The target is a DUF3108 domain-containing protein from Cytophagia, or possibly one domain of it. Its site is a surface of β-strands and neighbouring loops, met by the first two helices of a 92-residue minibinder.

Target sequence: MKKTTQILILISMIFSWQLNAQVVDTIRVGDHFKMINQLEMGTTKDIIFTEVAGVVRSVSLKTKSTEKVNINGIDYLAFRHSWTTGSPETSGDFYYLCEPETLKPVQHIRNTKQNGKEAFSFQGMKIVGLDSAKDNSKQDFSLELTEPTYNWEIDLETYSLLPMKMGYEAVMNFYHPRGTAPNFYRLKIIGDEKLMLPDGRELDCWILFTDYGGTQPTKFWYTKTNQNFIKMKGKYKQLTIRKERIF

Starting binder: FLAQLRYVLRILIRFLRGSMDDDDDDDDHHHRHRERVRHLIKILEQLLEDLRERYEDDDDDDDDDDDDVEEIETAIERLIKKLRRKEKFLQR

Folding the sequences together gives this model.
């Protein structure tokens, strides 16, 4: 056996060990979600509340619906959110249209008293005001991108499609309307947990974590069986932000 | 569904209690407290509608569920009544 063959075997073993230790999945717009058929369709409702030192400071209620739609012979996913906050000004209705296999954003429409109608068209490397939207306060909006982005407003639904397993890690690019740039967020499965339901049943859950670039450490609980969202707990300074799925 | 709804009601009660930590008697605090009470009524009315809609669509699902549904429905209705009286008081 020659020395060069032994060195090559050693290098291969070291290289294999390092690859197993650090795999980060970079998910880009245009990638198909293998789990797309498990996307939760129909209507769900969440309660969202904040706490400071054990005192509940705000509550809101969010109703979400997800359905397939066909527009001019082309299939899409439509997400409709209705948000009842503590302020009539920030309460509103929201409509997000995406391509069905990739969640590539197509349209984003927000209706609140505070901002009126804000409607956006996602055109690959551009986000612009939606021309066809009447009374659009963002008619003249234009943002150039370095790459396409996911829609931040459907983050929970997007997370549910990740191939969750212990130690799974991903990076995804999200855009929140009115922002000046998208942000890459790192998402990790940091553990699992059996949650006790109030009726005594147990749900076996993945714990998904992100800190949004270091400022807002946040945990999300998803069932292992169907990757359905259960709850979220995040922290921002002294504020604890919680979301709980009702149905 | 019913178990989660009971939990949600406890959160709403904690929110209502948290608003009582404000001891300032000016008009701005009365207006904000009244708006919080209206908000809770709106949330409770949505939850009540969801409860009724779910169990009207699934009539006679289980006898045990019927008793729990009626208990929760009554609790929500009573809480709405109490909050509406509180809203009227804060209007002054």
């Amino acid at each position: 056996m020659k020395k060069t063959t032994q060195i090559l075997i050693l290098i291969s073993m070291i290289f294999s060990w390092q690859l197993n230790a650090q795999v980060v999945d970079t998910i880009r717009v245009g990638d198909h979600f293998k789990m797309i058929n498990q996307l939760e369709m129909g209507t769900t409702k969440d309660i969202i509340f904040t706490e400071v030192a054990g005192v509940v400071r705000s509550v809101s209620l969010k109703t979400k619906s997800t359905e397939k739609v066909n527009i001019n012979g082309i299939d899409y996913l439509a997400f409709r959110h209705s948000w009842t906050t503590g302020s009539p000004e920030t309460s509103g209705d929201f409509y997000y249209l995406c391509e069905p296999e990739t969640l590539k954003p197509v349209q984003h429409i927000r209706n609140t008293k505070q901002n009126g109608k804000e409607a956006f068209s996602f055109q690959g490397m551009k986000i612009v005001g939606l021309d066809s939207a009447k009374d659009n306060s963002k008619q003249d909006f234009s943002l150039e991108l370095t790459e396409p982005t996911y829609n931040w407003e459907i983050d929970l639904e997007t997370y549910s499609l990740l191939p969750m397993k212990m130690g799974y890690e991903a990076v995804m690019n999200f855009y929140h309307p009115r922002g000046t740039a998208p942000n890459f967020y790192r998402l990790k499965i940091i553990g699992d947990e059996k949650l006790m339901l109030p009726d005594g049943r147990e749900l076996d859950c993945w714990i998904l974590f992100t800190d949004y670039g270091g400022t807002q450490p946040t945990k999300f609980w998803y069932t292992k069986t169907n990757q359905n969202f259960i709850k979220m707990k995040g922290k921002y300074k002294q504020l604890t932000i919680r979301k709980e799925r009702i149905f | 569904f019913l178990a989660q709804l009971r939990y949600v009601l406890r959160i709403l009660i904690r929110f209502l209690r948290g608003s009582m930590d404000d001891d300032d008697d000016d008009d701005d605090h009365h207006h904000r407290h009244r708006e919080r009470v209206r908000h809770l009524i709106k949330i409770l009315e949505q939850l009540l509608e969801d409860l009724r809609e779910r169990y009207e669509d699934d009539d006679d699902d289980d006898d045990d569920d019927d008793d729990d549904v009626e208990e929760i429905e009554t609790a929500i209705e009573r809480l709405i009544k109490k909050l509406r009286r509180k809203e009227k008081f804060l209007q002054r």

All structures and binding outcomes here are predictions, with no measured affinities behind them. Edited residues always belong to the binder, and the starting design is the first lead.

## Round 1

Relative to the current lead, a variant with tyrosine in place of Phe15, asparagine in place of His39, phenylalanine in place of Leu47 and glycine in place of Ala75 seems, by prediction, to strongly disfavor complex formation. No reliable pose emerges. In the lead, Phe15 covers target Val56 to Val59, His39 hydrogen-bonds to the backbone of target Val59 and Thr85, and Leu47 meets target Leu61. Ala75, in helix 3, lies outside the interface.

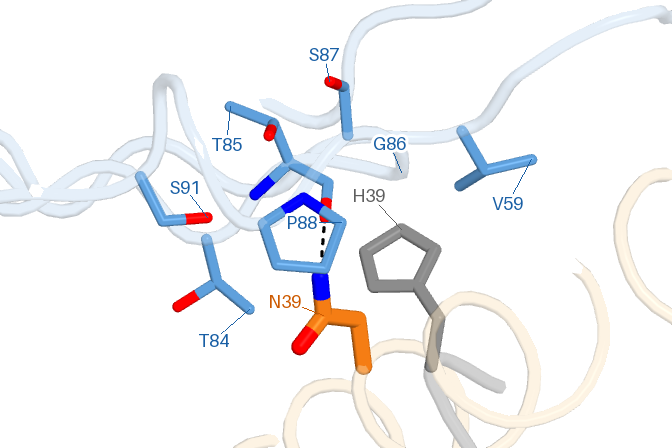
Asparagine in place of His39 near target Val59, Thr85 and Gly86, with the old side chain gray, the new one orange and target residues blue. These views use one predicted model apiece and draw its polar contacts as dashes; some don't hold up in repeat predictions, and the text doesn't count them.

## Round 2

Introducing valine in place of Ile11, glutamate in place of Asp21, and arginine in place of both Gln46 and Leu47 likely disfavors predicted complex formation by a wide margin. The placement is uncertain. Valine may fall short of target Ile47 and Phe49, while the arginines would bring charge against nonpolar target Leu61.

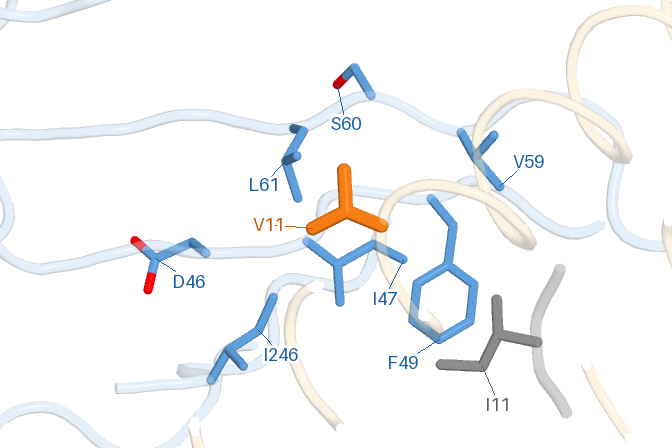
Valine in place of Ile11, overlaid on the earlier pose, near target Ile47 and Phe49.

## Round 3

With isoleucine in place of Gln4 and alanine in place of Glu53, predicted binding improves. Residue 4, in helix 1, gives up a hydrogen bond to the backbone of target Arg245, keeps target Ile246 and gains target Pro198. Binder Tyr7 also reaches that proline as Ala3 leaves it, and gains a hydrogen bond to target Glu244. Nonpolar packing plausibly outweighs the lost bond, although Ala53, away from the target, could help by stabilizing helix 2. Both edits are carried forward.

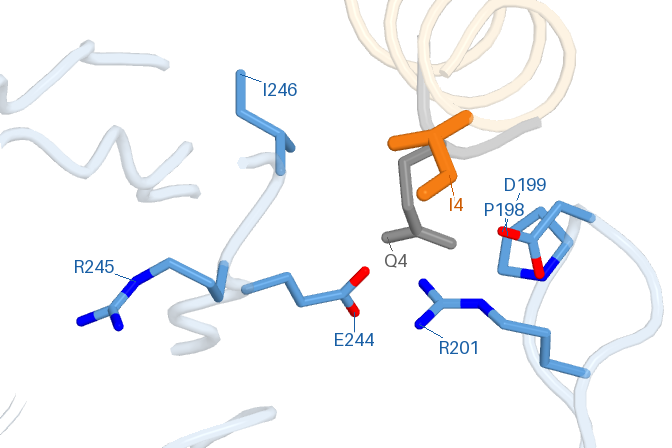
Isoleucine in place of Gln4 near target Pro198, Arg245 and Ile246.

## Round 4

Given valine in place of Ile4, leucine in place of both Ile11 and Phe15, and proline in place of Leu47, the target is predicted to be engaged far worse than by the current lead. The model finds no dependable arrangement. Proline probably disrupts helix 2, and the other edits shrink or reshape the contact face of helix 1.

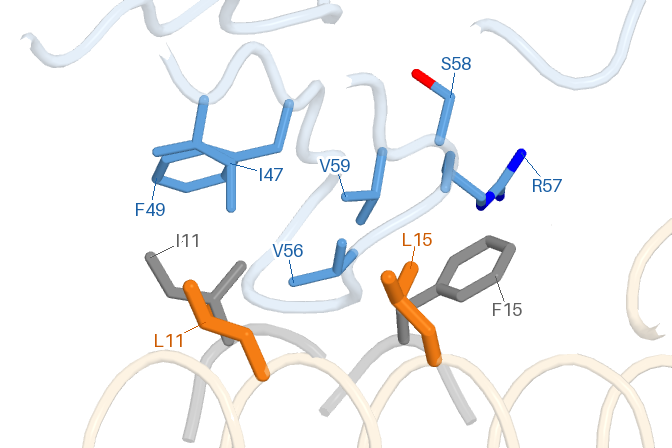
Leucine in place of Phe15 and Ile11, overlaid on the earlier pose, near target Ile47, Phe49 and Val56.

## Round 5

The combination of arginine in place of Lys42, alanine in place of both Ile43 and Asp50, and lysine in place of Arg54 greatly weakens the predicted interaction. No pose is trustworthy. The alanines would remove Asp50's salt bridge to target Lys45 and trim Ile43's cover of target Val59 and Leu61, which seems costlier than the two charge-preserving edits.

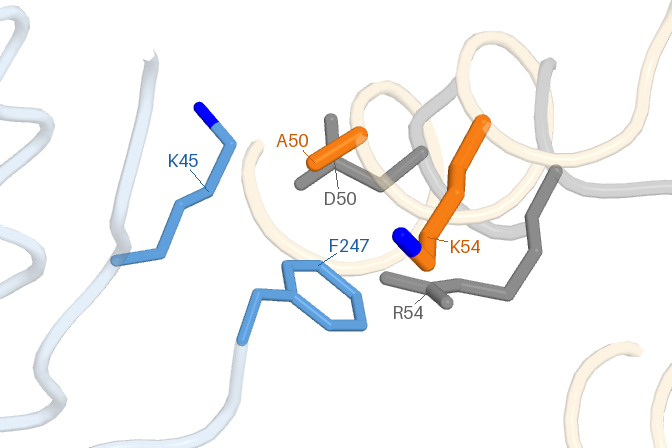
Alanine in place of Asp50 and lysine in place of Arg54 near target Lys45 and Phe247.

## Round 6

Relative to the current lead, methionine in place of Leu5, tyrosine in place of Phe15, and glutamine in place of both Arg38 and Leu48 seem to favor the modelled complex. Tyr15 covers the same target strand as phenylalanine, Met5 only grazes target Ile246, and neither glutamine makes a lasting contact, so the contacts leave the gain unexplained. Tyrosine is evidently tolerated, which points to its companion edits in round 1. All four edits are kept.

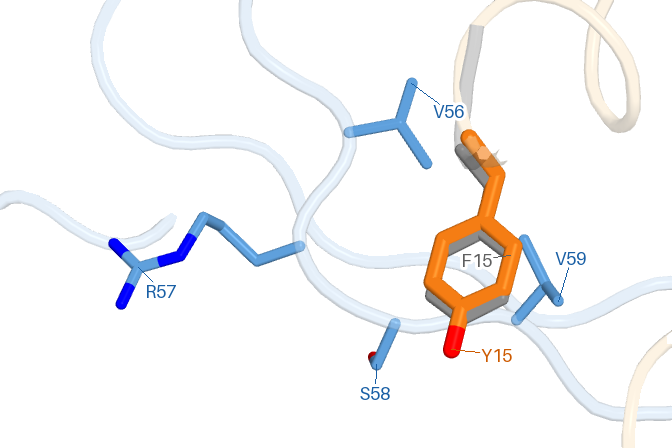
Tyrosine in place of Phe15 beside target Val56 to Val59.

## Round 7

Combining leucine in place of Ala3, histidine in place of Tyr7, arginine in place of Tyr15 and glutamate in place of Asp50 likely disfavors the computed complex severely. The binder has no settled position. Histidine may not reproduce Tyr7's contacts with target Pro198 and Glu244, and arginine lacks the ring that lies along target Val56 to Val59.

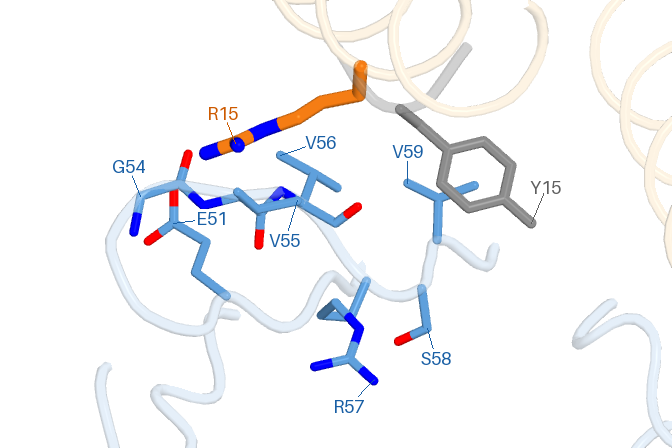
Arginine in place of Tyr15, overlaid on the earlier pose, near target Val56 to Val59.

## Round 8

With tyrosine in place of Phe1, valine in place of both Ile4 and Ile43, and phenylalanine in place of Ile11, predicted binding suffers badly. The docking is unresolved. Phenylalanine may crowd target Ile47 and Phe49, while the valines offer less surface to target Ile246 and Val59.

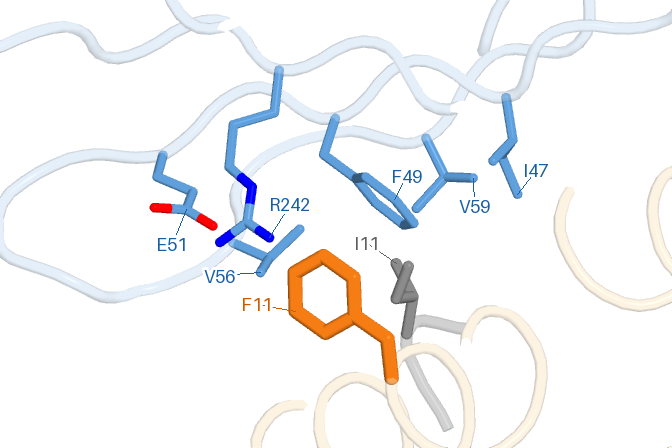
Phenylalanine in place of Ile11 near target Ile47 and Phe49.

## Round 9

Given tryptophan in place of Phe1, leucine in place of Val8, methionine in place of Ile11 and arginine in place of Leu47, the target is expected to be engaged far worse than by the current lead. No credible pose results. Binder residues 8 and 11 both rest on target Ile47, where shape may matter as much as hydrophobicity, but arginine beside target Leu61 is equally suspect.

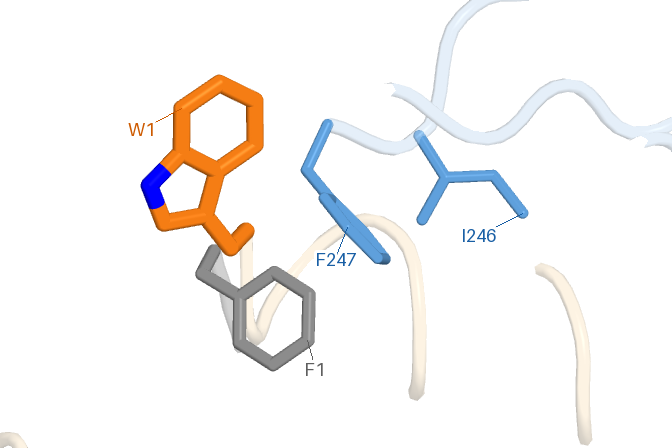
Tryptophan in place of Phe1, overlaid on the earlier pose, near target Ile246 and Phe247.

## Round 10

Placing isoleucine in place of Met5 and valine in place of Ala3, Ile43 and Gln46 sharply weakens the predicted interaction. Val3 gains target Pro198 as binder Ile4 loses it, and Ile5 reaches target Phe247. In helix 2, Val43 retains target Leu61 but loses Val59 and Ser60, and Val46 cannot make glutamine's hydrogen bonds to target Lys45 and Thr84. These losses probably outweigh the new packing.

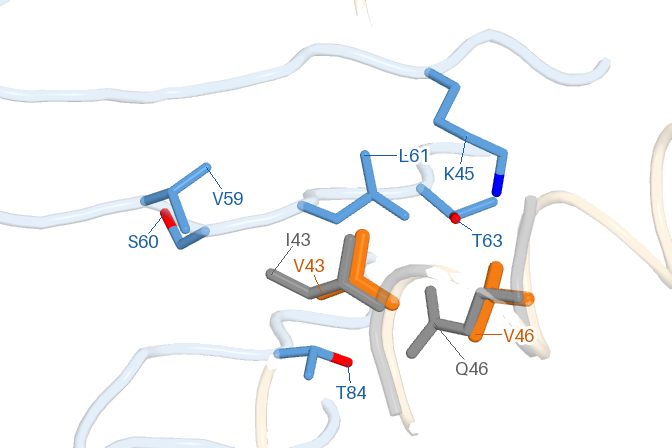
Valine in place of Gln46 and Ile43 near target Lys45, Val59, Leu61 and Thr84.

## Round 11

Relative to the current lead, methionine in place of Phe1 with asparagine in place of His39 seems to disfavor the modelled complex. Met1 still touches target Phe247. Asn39 keeps the backbone hydrogen bond to target Thr85 but loses those to Val59 and Gly86, suggesting that the shorter side chain cannot span strand and loop. Binder Glu35 also comes near the like-charged target Glu89.

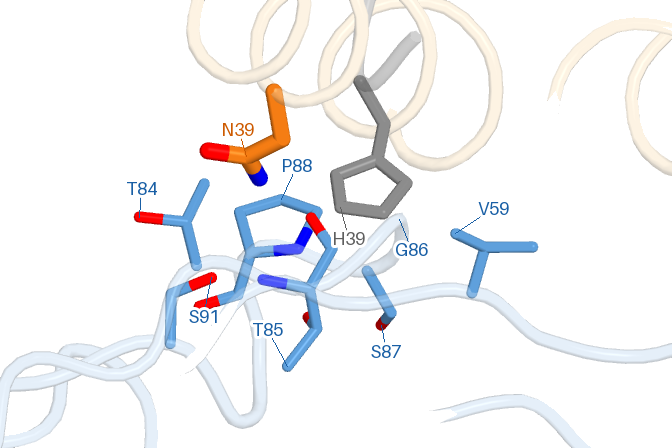
Asparagine in place of His39 near target Val59, Thr85, Gly86 and Pro88.

## Round 12

Introducing tyrosine in place of Phe1, tryptophan in place of Tyr7, and phenylalanine in place of both Tyr15 and Gln46 likely disfavors predicted complex formation heavily. The pose is indeterminate. Phe15 served in earlier leads, so likelier causes include losing Tyr7's hydroxyl near target Glu244 and Gln46's amide near target Lys45 and Thr84.

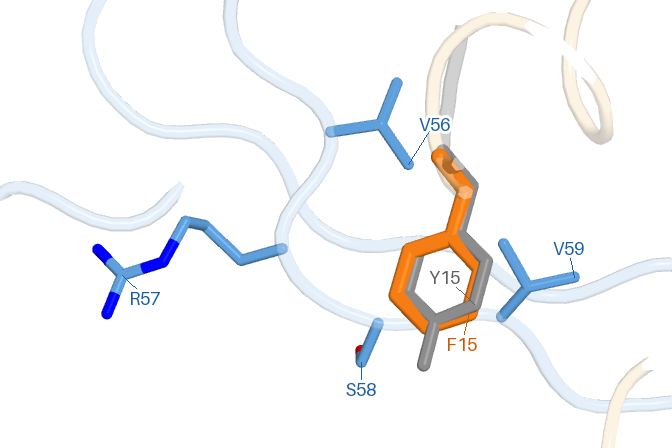
Phenylalanine in place of Tyr15 beside target Val56 to Val59.

## Round 13

With valine in place of Ile43 and tryptophan in place of Leu47, predicted binding suffers greatly. No convincing placement is found. Both positions meet target Leu61 in the lead, and shrinking one while enlarging the other may spoil their shared fit.

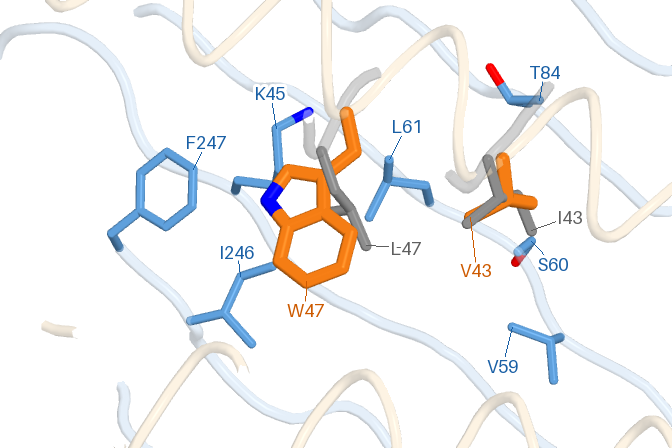
Valine in place of Ile43 and tryptophan in place of Leu47 near target Val59 and Leu61.

## Round 14

Given valine in place of Arg32, leucine in place of His33, and glutamate in place of both Lys42 and Phe89, the target is predicted to be engaged better than by the current lead. Only residue 42 contacts it steadily, resting on target Thr84 before and after. The contacts do not account for the gain, which might reflect the binder's fold or lower net charge. All four edits are carried forward.

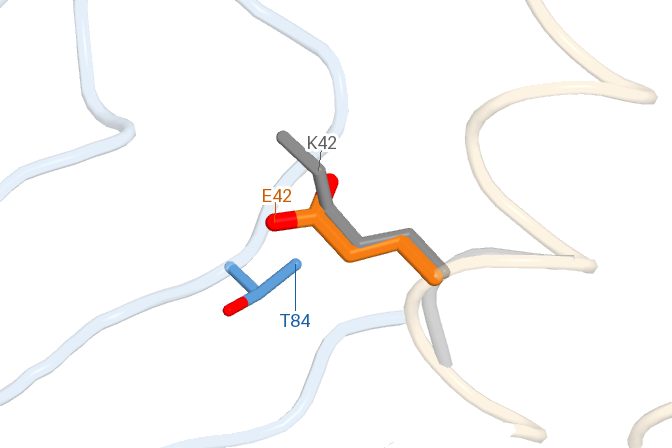
Glutamate in place of Lys42 beside target Thr84.

## Round 15

On the new lead, methionine in place of Phe1 with asparagine in place of His39 greatly weakens the computed interaction. Met1 keeps target Phe247, but Asn39 again loses the backbone bonds to target Val59 and Gly86. Binder Ile11 also leaves target Ile47, and Gln46 loses its bond to target Lys45, perhaps explaining the larger penalty than in round 11.

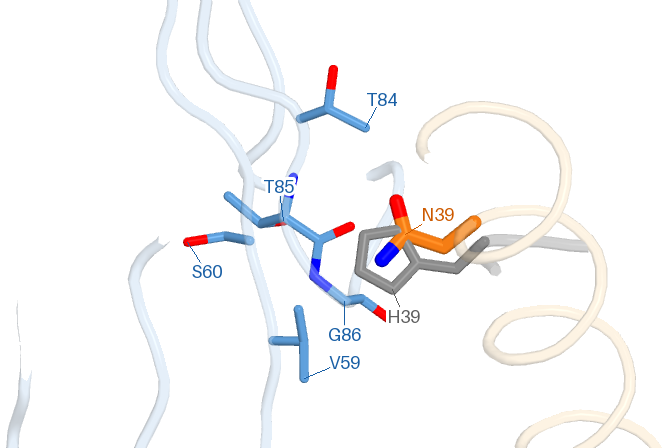
Asparagine in place of His39 near target Val59, Thr84, Thr85 and Gly86.

## Round 16

Relative to the current lead, asparagine in place of His39 with methionine in place of Ile76 seems to disfavor the predicted complex. Asn39 now bonds to the backbone of target Val59 but not Thr85 or Gly86, and Gln46 again loses its bond to target Lys45. Residue 76 makes no lasting target contact, so asparagine's incomplete bridging is the likelier cause.

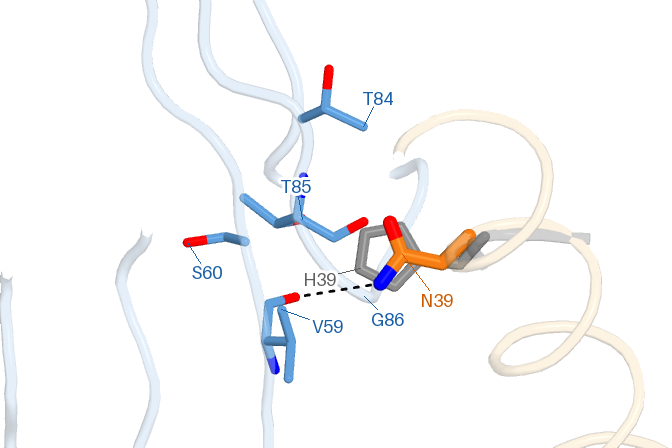
Asparagine in place of His39 near target Val59, Ser60, Thr85 and Gly86.

## Round 17

Pairing phenylalanine in place of Leu12 with leucine in place of Asp50 likely disfavors the modelled complex strongly. Leu50 still lies against target Lys45 and Phe247 but cannot form the salt bridge. Phe12 keeps target Val59, though its bulk may shift the binder: Ile11 loses target Ile47 and His39 loosens its hold on the target loop, despite a new bond from binder Ser19 to the backbone of target Val56.

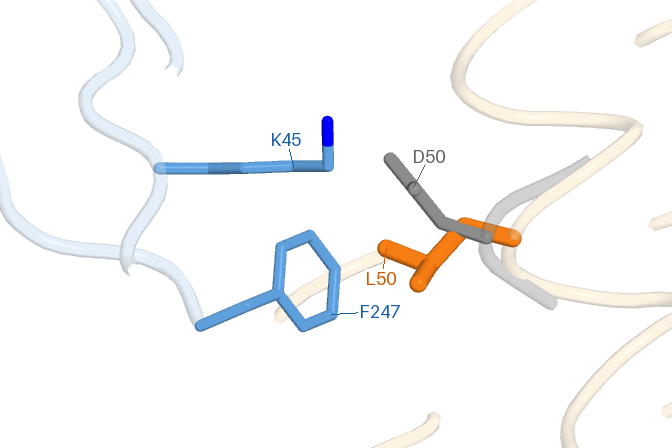
Leucine in place of Asp50 near target Lys45 and Phe247.

## Round 18

With methionine in place of Phe1 and glycine in place of Leu16, predicted binding suffers severely. Met1 moves from target Phe247 to Leu197. Binder Ile4 loses target Ile246, Ile11 loses target Ile47, and Tyr7 trades its bond to target Glu244 for one to Arg242. Residue 16 has no steady target contact, but glycine may destabilize helix 1 and allow this shift.

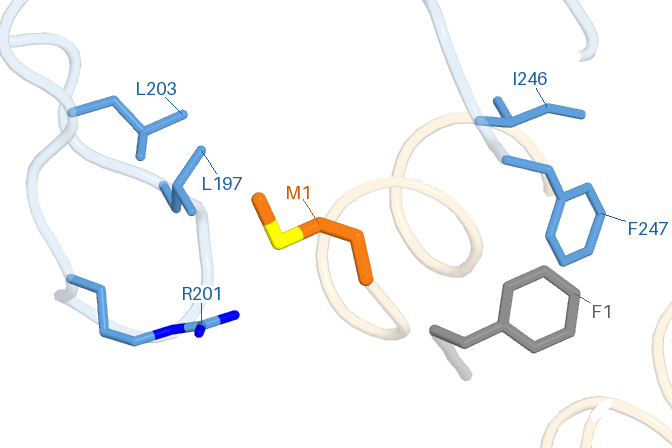
Methionine in place of Phe1 near target Leu197 and Phe247.

## What the target asks of a binder

The best design is that of round 14, which also carries the edits of rounds 3 and 6. It has a confident modelled interface and is predicted to bind far better than the start.

Final binder: FLAIMRYVLRILIRYLRGSMDDDDDDDDHHHVLRERVQHLIEILEQLQEDLRARYEDDDDDDDDDDDDVEEIETAIERLIKKLRRKEKELQR

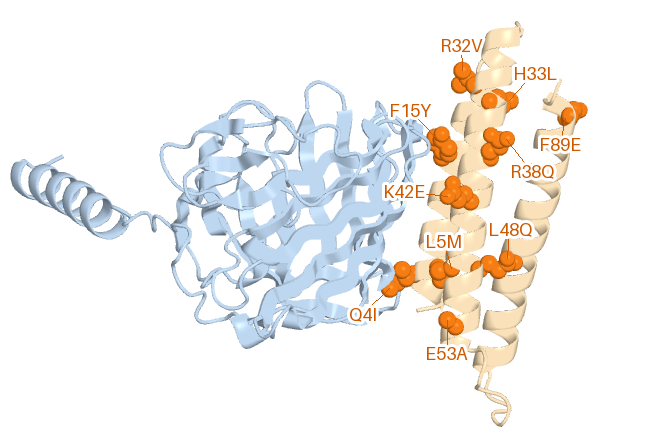
The final complex, with the target pale blue, the binder pale orange and side chains that differ from the start as orange spheres.

On helix 1, the predictions favor aliphatic Ile4, Val8, Ile11 and Leu12 over target Ile246, Ile47, Phe49 and Val59, with Phe1 just ahead of the helix against target Phe247. They also favor Tyr7 bonded to target Glu244 and an aromatic ring at position 15. Arg14, never edited, pairs with target Glu51.

On helix 2, they favor His39 bridging the target's strand and loop backbones, Ile43 and Leu47 around target Leu61, Gln46 bonded to target Lys45 and Thr84, and Asp50 paired with that lysine.

Because edits always came in groups, individual effects remain inferences. The predictions argue against resizing positions 11, 43 and 47, placing charge at 47, removing the polar groups at 46 and 50, shortening His39 to asparagine, and putting proline or glycine into the contact helices.